Biochemist: The target is an Rrf2 family transcriptional regulator from Alphaproteobacteria: MRLTTYSDYALRMLMYLALKEDRLATIAEIAASYDISSNHLMKVAHQLGVAGYVETVRGRGGGLRLAKQPETIRLADVVRYTEPDMAIASCFQPLDVPCAIGSCCVLRSALAKARDAFMNVLEGYTLTDLVRPRARLAGLLGIPDAA

The starting minibinder is: GTIAEIYMDKAEEVGEELEEAEEEDYEELVSEYLDLIEEALRHVETEEELAMVDNMYWWLKYFMMLKGVDDEEQLEKAEYLHEMIEETKERLAQ

The two are predicted to dock like this:
């Protein structure tokens, strides 16, 4: 199982914004820190804005910031938002038998359990947890400390 | 500062108008904003000024996506400006 590029970029953006705390971050600075396309990040920012995770501020000194406290942003909820078809994808694994008997397939049942276990692990994390080594992560991303 | 900042100031005024505008005014105001960003970009002299114009450009792209502004001419103009920003970035880095 592999998360999409969208999920990867969404989580990276949220972690970056959490490290910035109350400071605004520009699309350009996030793109530079991760070496990621600005076009992709803008699309991700829009989707996260629709979901209520991110907000924008207009102008020369504008940018992005979290719209929610990082301790209230659950990793599992973000992944569910960015991966709406995950449950369906695990149900479509091919077998050497016709689709008519797929509902009784042990392989499909096993893969569904694996997907559920994956999501259960993610339930244990918030955005605060993901940025716990704050000083080291900020250093790797080139984010100055607030003080 | 100078000429690029004047055009950026004008674009910020249009941006304020866009935030309060009705859908019927989007095409005119988005076109005006894009034209002002283009003029600002032509007069950018420093990496700092370019970063400001770039930030204002991405806000408009966000606005266009949020409000469903998908007119082909405006989308083509936005792509043109993105290319101009990248070219200017390369020029100023030399």
């Amino acid at each position: 199982m592999r998360l999409t590029t969208y999920s990867d970029y969404a989580l990276r953006m949220l972690m970056y914004l959490a490290l910035k705390e109350d400071r605004l971050a520009t699309i350009a600075e996030i793109a530079a820190s991760y070496d990621i396309s600005s076009n992709h990040l803008m699309k991700v920012a829009h989707q996260l804005g629709v979901a209520g995770y991110v907000e924008t501020v207009r102008g020369r000194g504008g940018g992005l910031r979290l719209a929610k406290q990082p301790e209230t942003i659950r990793l599992a909820d973000v992944v569910r938002y960015t991966e709406p078809d995950m449950a369906i994808a695990s149900c479509f694994q091919p077998l050497d038998v016709p689709c008519a008997i797929g509902s009784c397939c042990v392989l499909r049942s096993a893969l569904a359990k694996a997907r559920d276990a994956f999501m259960n692990v993610l339930e244990g994390y918030t955005l605060t947890d993901l940025v716990r080594p704050r000083a080291r992560l900020a250093g790797l991303l080139g984010i100055p400390d607030a003080a | 500062g100078t000429i690029a900042e004047i055009y950026m100031d004008k674009a910020e005024e249009v941006g304020e108008e866009l935030e309060e505008a009705e859908e019927e005014d989007y095409e005119e105001l988005v076109s005006e904003y894009l034209d002002l960003i283009e003029e600002a970009l032509r007069h950018v002299e420093t990496e700092e000024e370019l970063a400001m114009v770039d930030n204002m450009y991405w806000w408009l792209k966000y606005f266009m996506m949020l409000k469903g502004v998908d007119d082909e001419e405006q989308l083509e103009k936005a792509e043109y400006l993105h290319e101009m920003i990248e070219e200017t970035k390369e020029r100023l880095a030399q």

Structural biologist: Every structure and every effect on binding discussed here is computed, not measured.

Biochemist: Is isoleucine in place of the binder's Tyr62 deleterious to binding?

Structural biologist: No, it is predicted to be advantageous. On helix 3, tyrosine lies against the target's Ala45, His46 and Thr56, whereas isoleucine meets Met42 and Thr56. A compact hydrophobic group may fit better beside that methionine. This variant becomes the template, the design on which changes are made and against which they are judged.

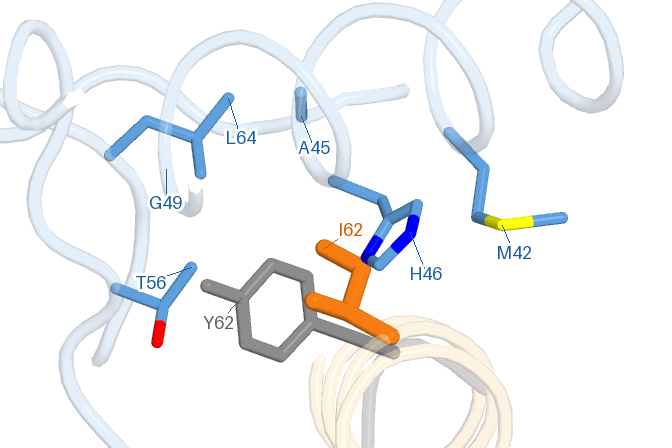
Isoleucine (orange) in place of Tyr62 (gray), with target residues including Met42, His46 and Thr56 in blue. In every panel, a dashed line is a polar contact in that particular model; the text follows the consensus of the predictions, so the two can differ.

Biochemist: Explain briefly how glutamate in place of Gly15, with leucine in place of Met56, changes binding.

Structural biologist: The pair sharply erodes predicted binding, so the template stays. Gly15, on helix 1, grazes the target's Arg58, while Met56, on helix 3, rests on the target's Gly59 and Arg60. The variant has no reliable modelled placement, so contacts cannot show which change is responsible.

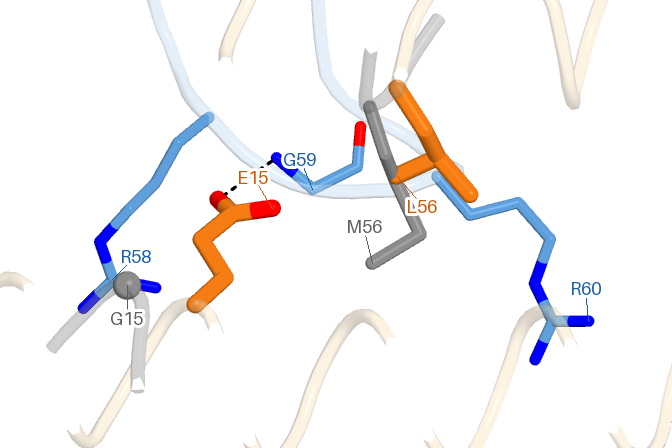
Leucine in place of Met56 and glutamate in place of Gly15, with target Arg58, Gly59 and Arg60.

Biochemist: What consequence does serine in place of Asp9 have?

Structural biologist: Predicted binding becomes weaker. Asp9, on helix 1, forms a salt bridge with the target's Arg60, and serine offers a hydrogen bond instead. Although the binder's Glu12 gains packing against that arginine, the lost charge probably matters more. Aspartate stays.

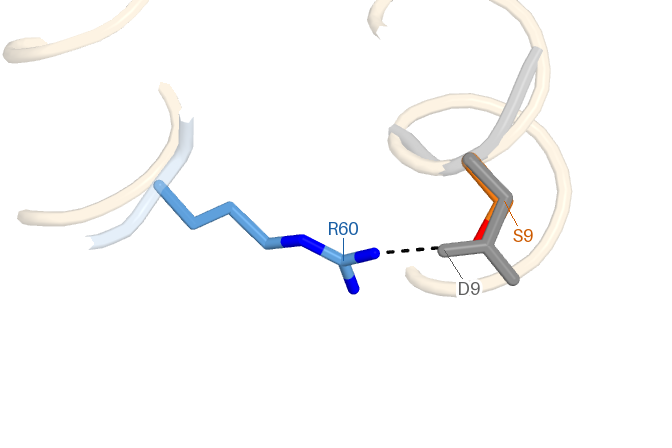
Serine in place of Asp9, with target Arg60.

Biochemist: What happens with arginine in place of Glu19 and phenylalanine in place of Trp59?

Structural biologist: Binding is expected to drop steeply, and neither change is kept. Both original residues lean on the target's Arg58, Glu19 from helix 1 with a salt bridge and Trp59 from helix 3. Arginine facing arginine could be repulsive, but the variant yields no trustworthy complex to support that idea.

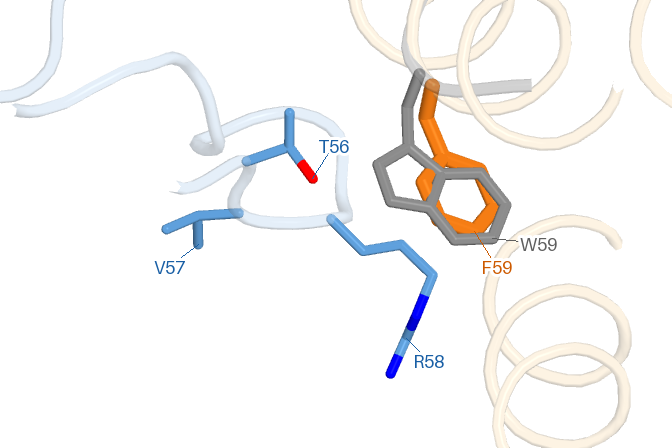
Phenylalanine in place of Trp59, overlaid on the template's pose, with target Thr56, Val57 and Arg58.

Biochemist: Rate tyrosine in place of Met52, plus phenylalanine in place of Lys61, as positive, negative or null for affinity.

Structural biologist: Strongly negative, by prediction, so the template stands. On helix 3, Met52 touches the target's Arg60 and Lys61 the target's Met42. Rigid rings might crowd these spots, though the variant's position on the target is too uncertain to tell.

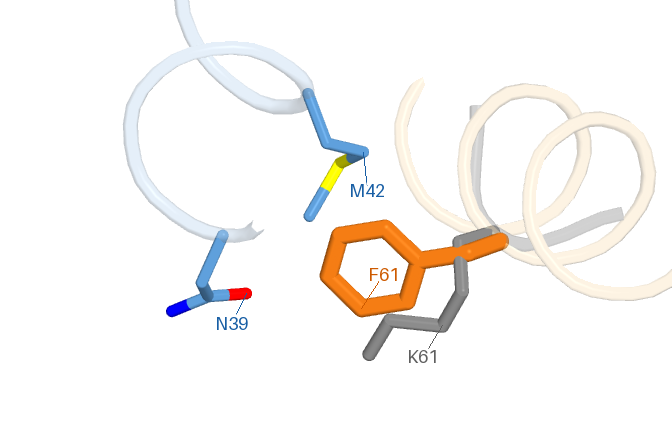
Phenylalanine in place of Lys61, overlaid on the template's pose, with target Asn39 and Met42.

Biochemist: Is tyrosine in place of Asp9, with valine in place of Glu16, deleterious?

Structural biologist: Yes, severely so in the prediction, and both are discarded. Tyrosine gives up the salt bridge to the target's Arg60 and hardly reaches it. Position 16, also on helix 1, only skims the target's Arg58 either way, and the binder's Glu12 loses its backbone hydrogen bond with that residue. As with serine, removing the charge at position 9 plausibly contributes.

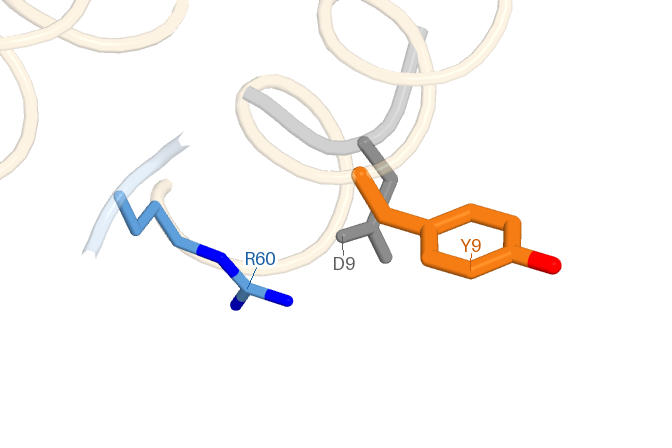
Tyrosine in place of Asp9, with target Arg60.

Biochemist: How do alanine in place of Met52 and histidine in place of Trp58 change binding?

Structural biologist: They boost modelled binding, and this variant becomes the template. Alanine still touches the target's Arg60. Histidine, on helix 3, keeps tryptophan's contacts with target Ile27 and Met42 but trades Ser38 and Asn39 for Ala28. The binder's Ile62 now reaches target Ile27, and its Glu12 switches salt bridges from target Arg60 to Arg58. Smaller side chains may let the helix settle better, but neither change can be credited alone.

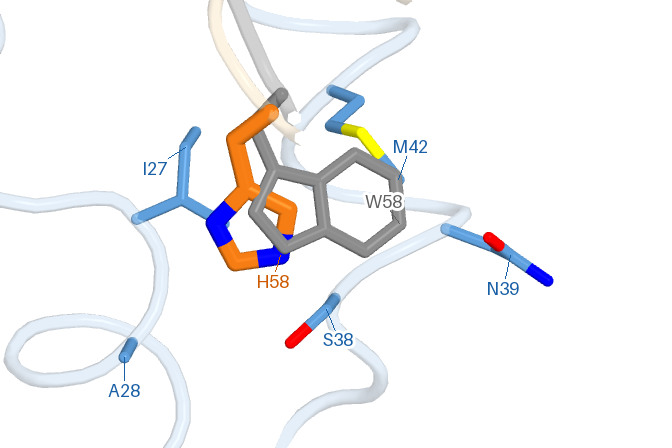
Histidine in place of Trp58, with target Ile27, Ala28, Ser38, Asn39 and Met42.

Biochemist: What follows from aspartate in place of Glu5 and tyrosine in place of His58?

Structural biologist: Computed binding becomes weaker, leaving the template unchanged. On helix 1, Glu5 scarcely meets the target's Arg60, while aspartate adds packing, a salt bridge and a backbone hydrogen bond there. Tyrosine, however, exchanges target Ala28 for Ser38, and the binder's Ile62 loses target Ile27. The larger ring may cost more than aspartate gains.

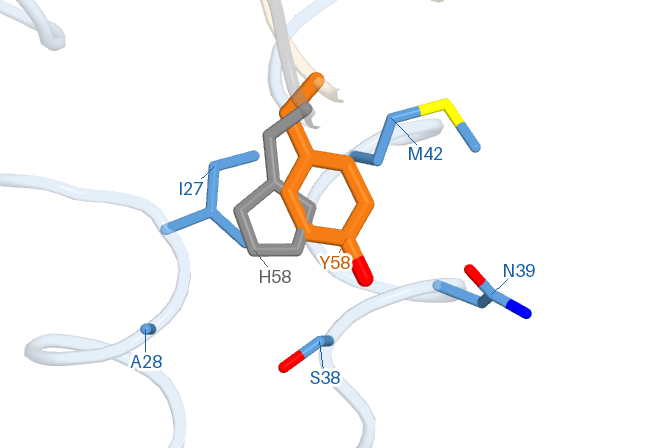
Tyrosine in place of His58, with target Ile27, Ala28, Ser38 and Met42.

Biochemist: What happens to binding with leucine in place of Met65?

Structural biologist: It is predicted to go down. Met65, on helix 3, spans the target's Met42, Lys43 and His46, and leucine here misses Met42. The longer, more flexible methionine seems to follow this target helix better, and it stays.

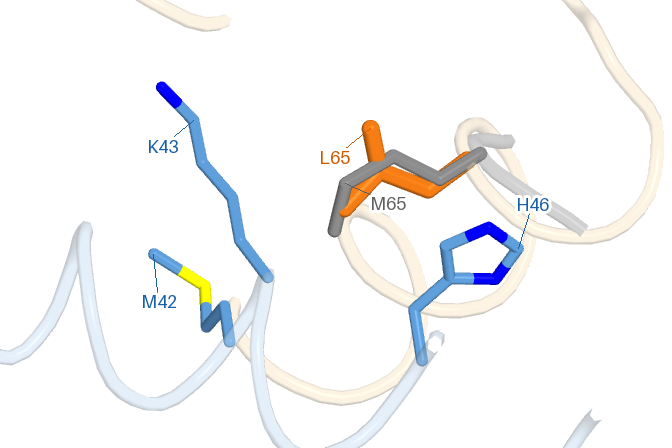
Leucine in place of Met65, with target Met42, Lys43 and His46.

Biochemist: How would you rate glutamine in place of Glu12, with glutamate in place of Lys61?

Structural biologist: Very negative for expected affinity, so neither carries forward. In the template, Glu12 has a salt bridge and a backbone hydrogen bond with target Arg58, and Lys61 rests against target Met42. Glutamine cannot form that salt bridge, but no dependable structure emerges, and the changes cannot be separated.

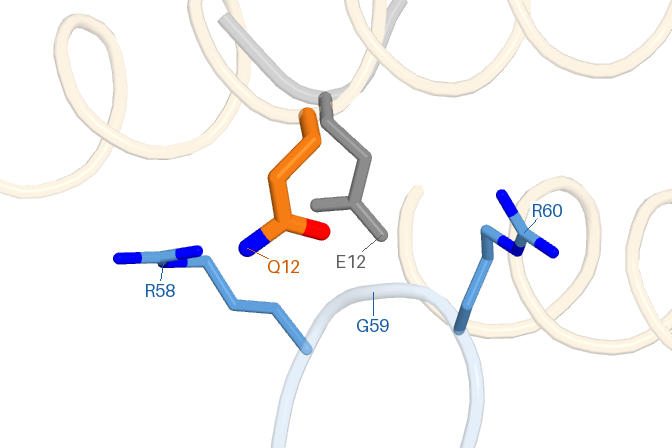
Glutamine in place of Glu12, with target Arg58, Gly59 and Arg60.

Biochemist: Is leucine in place of Met56, with alanine in place of Leu66, deleterious?

Structural biologist: No, the pair is advantageous for predicted binding and enters the template. Leucine touches the target's Gly59 as well as Arg60, while alanine, further along helix 3, largely lets go of target His46. The salt bridge from the binder's Glu12 returns from target Arg58 to Arg60. Either change could supply the gain, but leucine's acceptance here suggests that glutamate at position 15 is the problem in the earlier pairing.

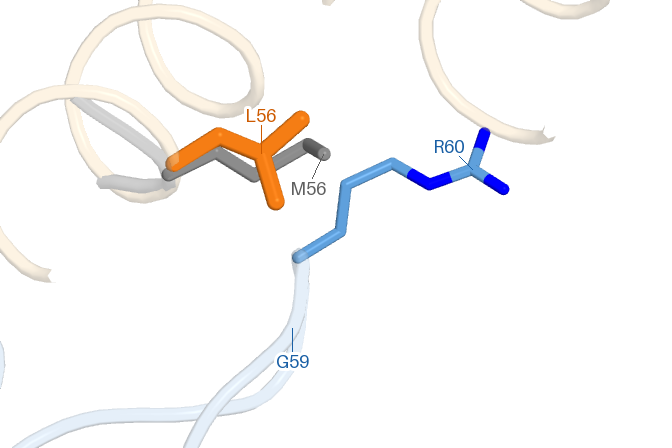
Leucine in place of Met56, with target Gly59 and Arg60.

Biochemist: How do aspartate in place of Asn55 and asparagine in place of Met65 change binding?

Structural biologist: They greatly erode it in the prediction, and both are dropped. Asn55, on helix 3, touches the target's Thr26 and hydrogen-bonds to the backbone of its Gly59, Arg60 and Gly62. Aspartate lacks the amide's donor, and asparagine is a short, polar substitute for methionine against target Met42, Lys43 and His46. Either could hurt, but there is no credible bound arrangement to inspect.

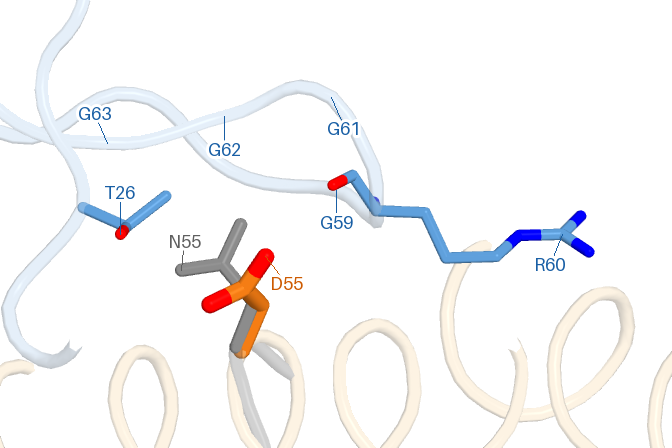
Aspartate in place of Asn55, overlaid on the template's pose, with target Thr26 and Gly59 through Gly63.

Biochemist: What consequence do lysine in place of Ala52 and glutamate in place of Ala66 have?

Structural biologist: Modelled binding becomes much weaker, so the template holds. Position 52 still touches target Arg60, and position 66 still only brushes target His46. The binder's Glu5 and Glu12 gain polar contacts with that arginine, but its Ile62 loses target Ile27 and Thr56. That lost packing, or lysine's positive charge beside arginine, may be responsible.

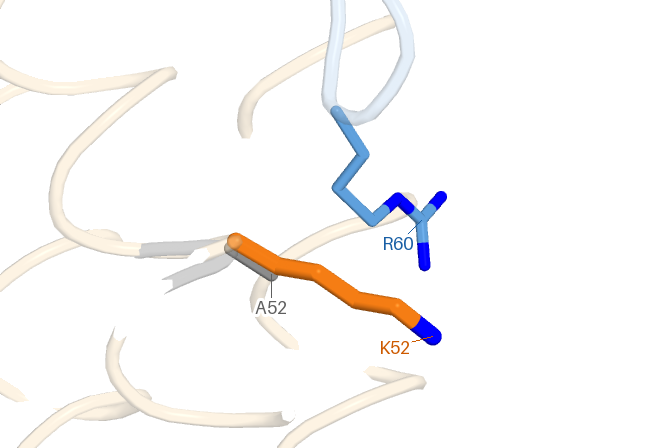
Lysine in place of Ala52, with target Arg60.

Biochemist: What happens in the variant with aspartate in place of Glu16 and phenylalanine in place of Trp59?

Structural biologist: Predicted binding goes far down, and the variant is set aside. Aspartate replaces packing against target Arg58 with a salt bridge. Phenylalanine keeps tryptophan's contact with that arginine and adds the target's Thr56, Val57, Gly62 and Gly63. These gains don't explain the decline, though the binder's Ile62 again parts from target Ile27 and Thr56.

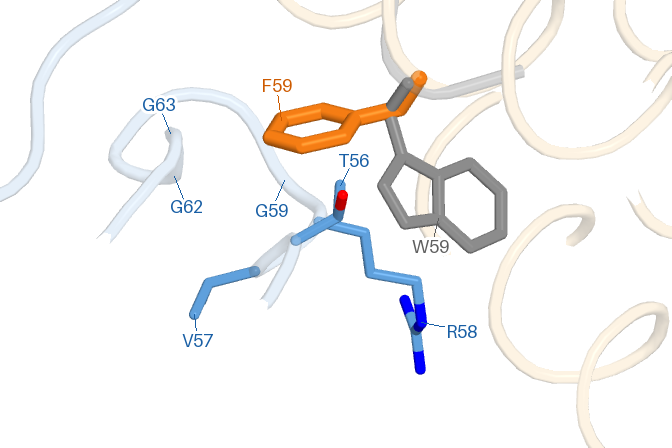
Phenylalanine in place of Trp59, with target Thr56 through Gly59, Gly62 and Gly63.

Biochemist: Rate aspartate in place of Gly15, with leucine in place of Met65, for affinity.

Structural biologist: Strongly negative as computed, and neither is adopted. Aspartate forms a salt bridge with target Arg58, which glycine hardly reaches, and leucine retains methionine's partners this time. Despite some new contacts elsewhere, the binder's Glu12 loses its backbone hydrogen bond with target Arg58 and its packing against target Gly59, and the binder's Glu16 slips off the arginine. A side chain at position 15 may disturb the fit against this loop, but leucine is also unfavorable alone.

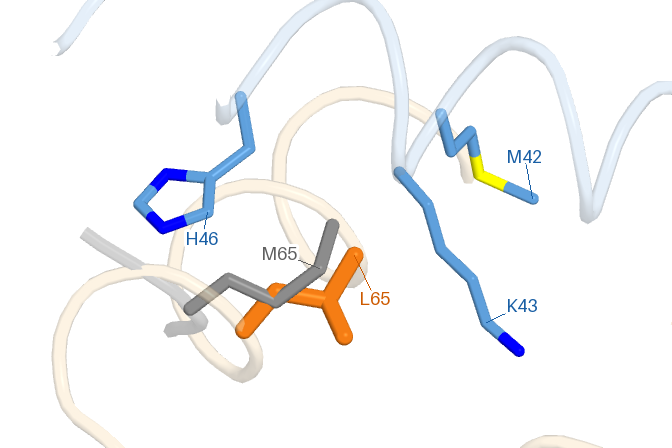
Leucine in place of Met65, beside target Met42, Lys43 and His46.

Biochemist: Which design is best overall?

Structural biologist: The one carrying Ala52, Leu56, His58, Ile62 and Ala66. It is predicted to bind far better than the start, with a confidently modelled interface.

Its sequence is: GTIAEIYMDKAEEVGEELEEAEEEDYEELVSEYLDLIEEALRHVETEEELAAVDNLYHWLKIFMMAKGVDDEEQLEKAEYLHEMIEETKERLAQ

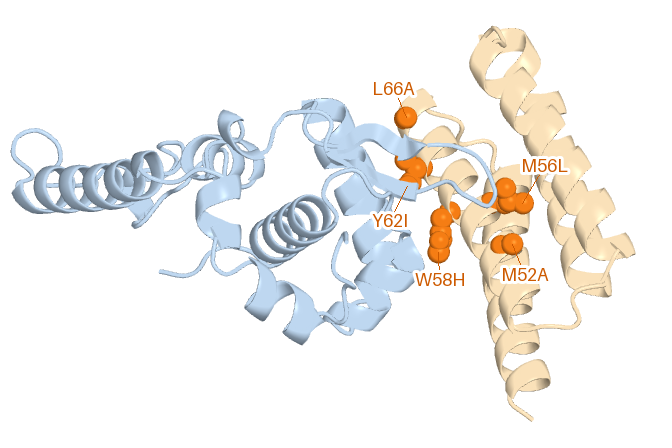
The final complex, with the target pale blue, the binder pale orange and side chains that differ from the start as orange spheres.

Biochemist: What does this target want from a binder?

Structural biologist: The predictions favor acidic side chains on helix 1, namely Asp9, Glu12 and Glu19, facing the target loop bearing Arg58 and Arg60. Helix 3 meets the same loop with the amide of Asn55 for backbone hydrogen bonds, and with Ala52, Leu56 and Trp59 for packing. Against the target's Ile27, Met42 and His46 surface, they favor a modest ring at His58, a compact hydrophobic Ile62 and a flexible Met65, with Lys61 alongside.

They argue against removing the charge at binder position 9 or shortening Met65. Less certainly, because these changes come in pairs, they disfavor acids at 15, large rings at 58, lysine or tyrosine at 52, phenylalanine at 59, and replacing Glu12, Glu19, Asn55 or Lys61. An added salt bridge does not appear to repay the loss of the binder's packing around Ile62.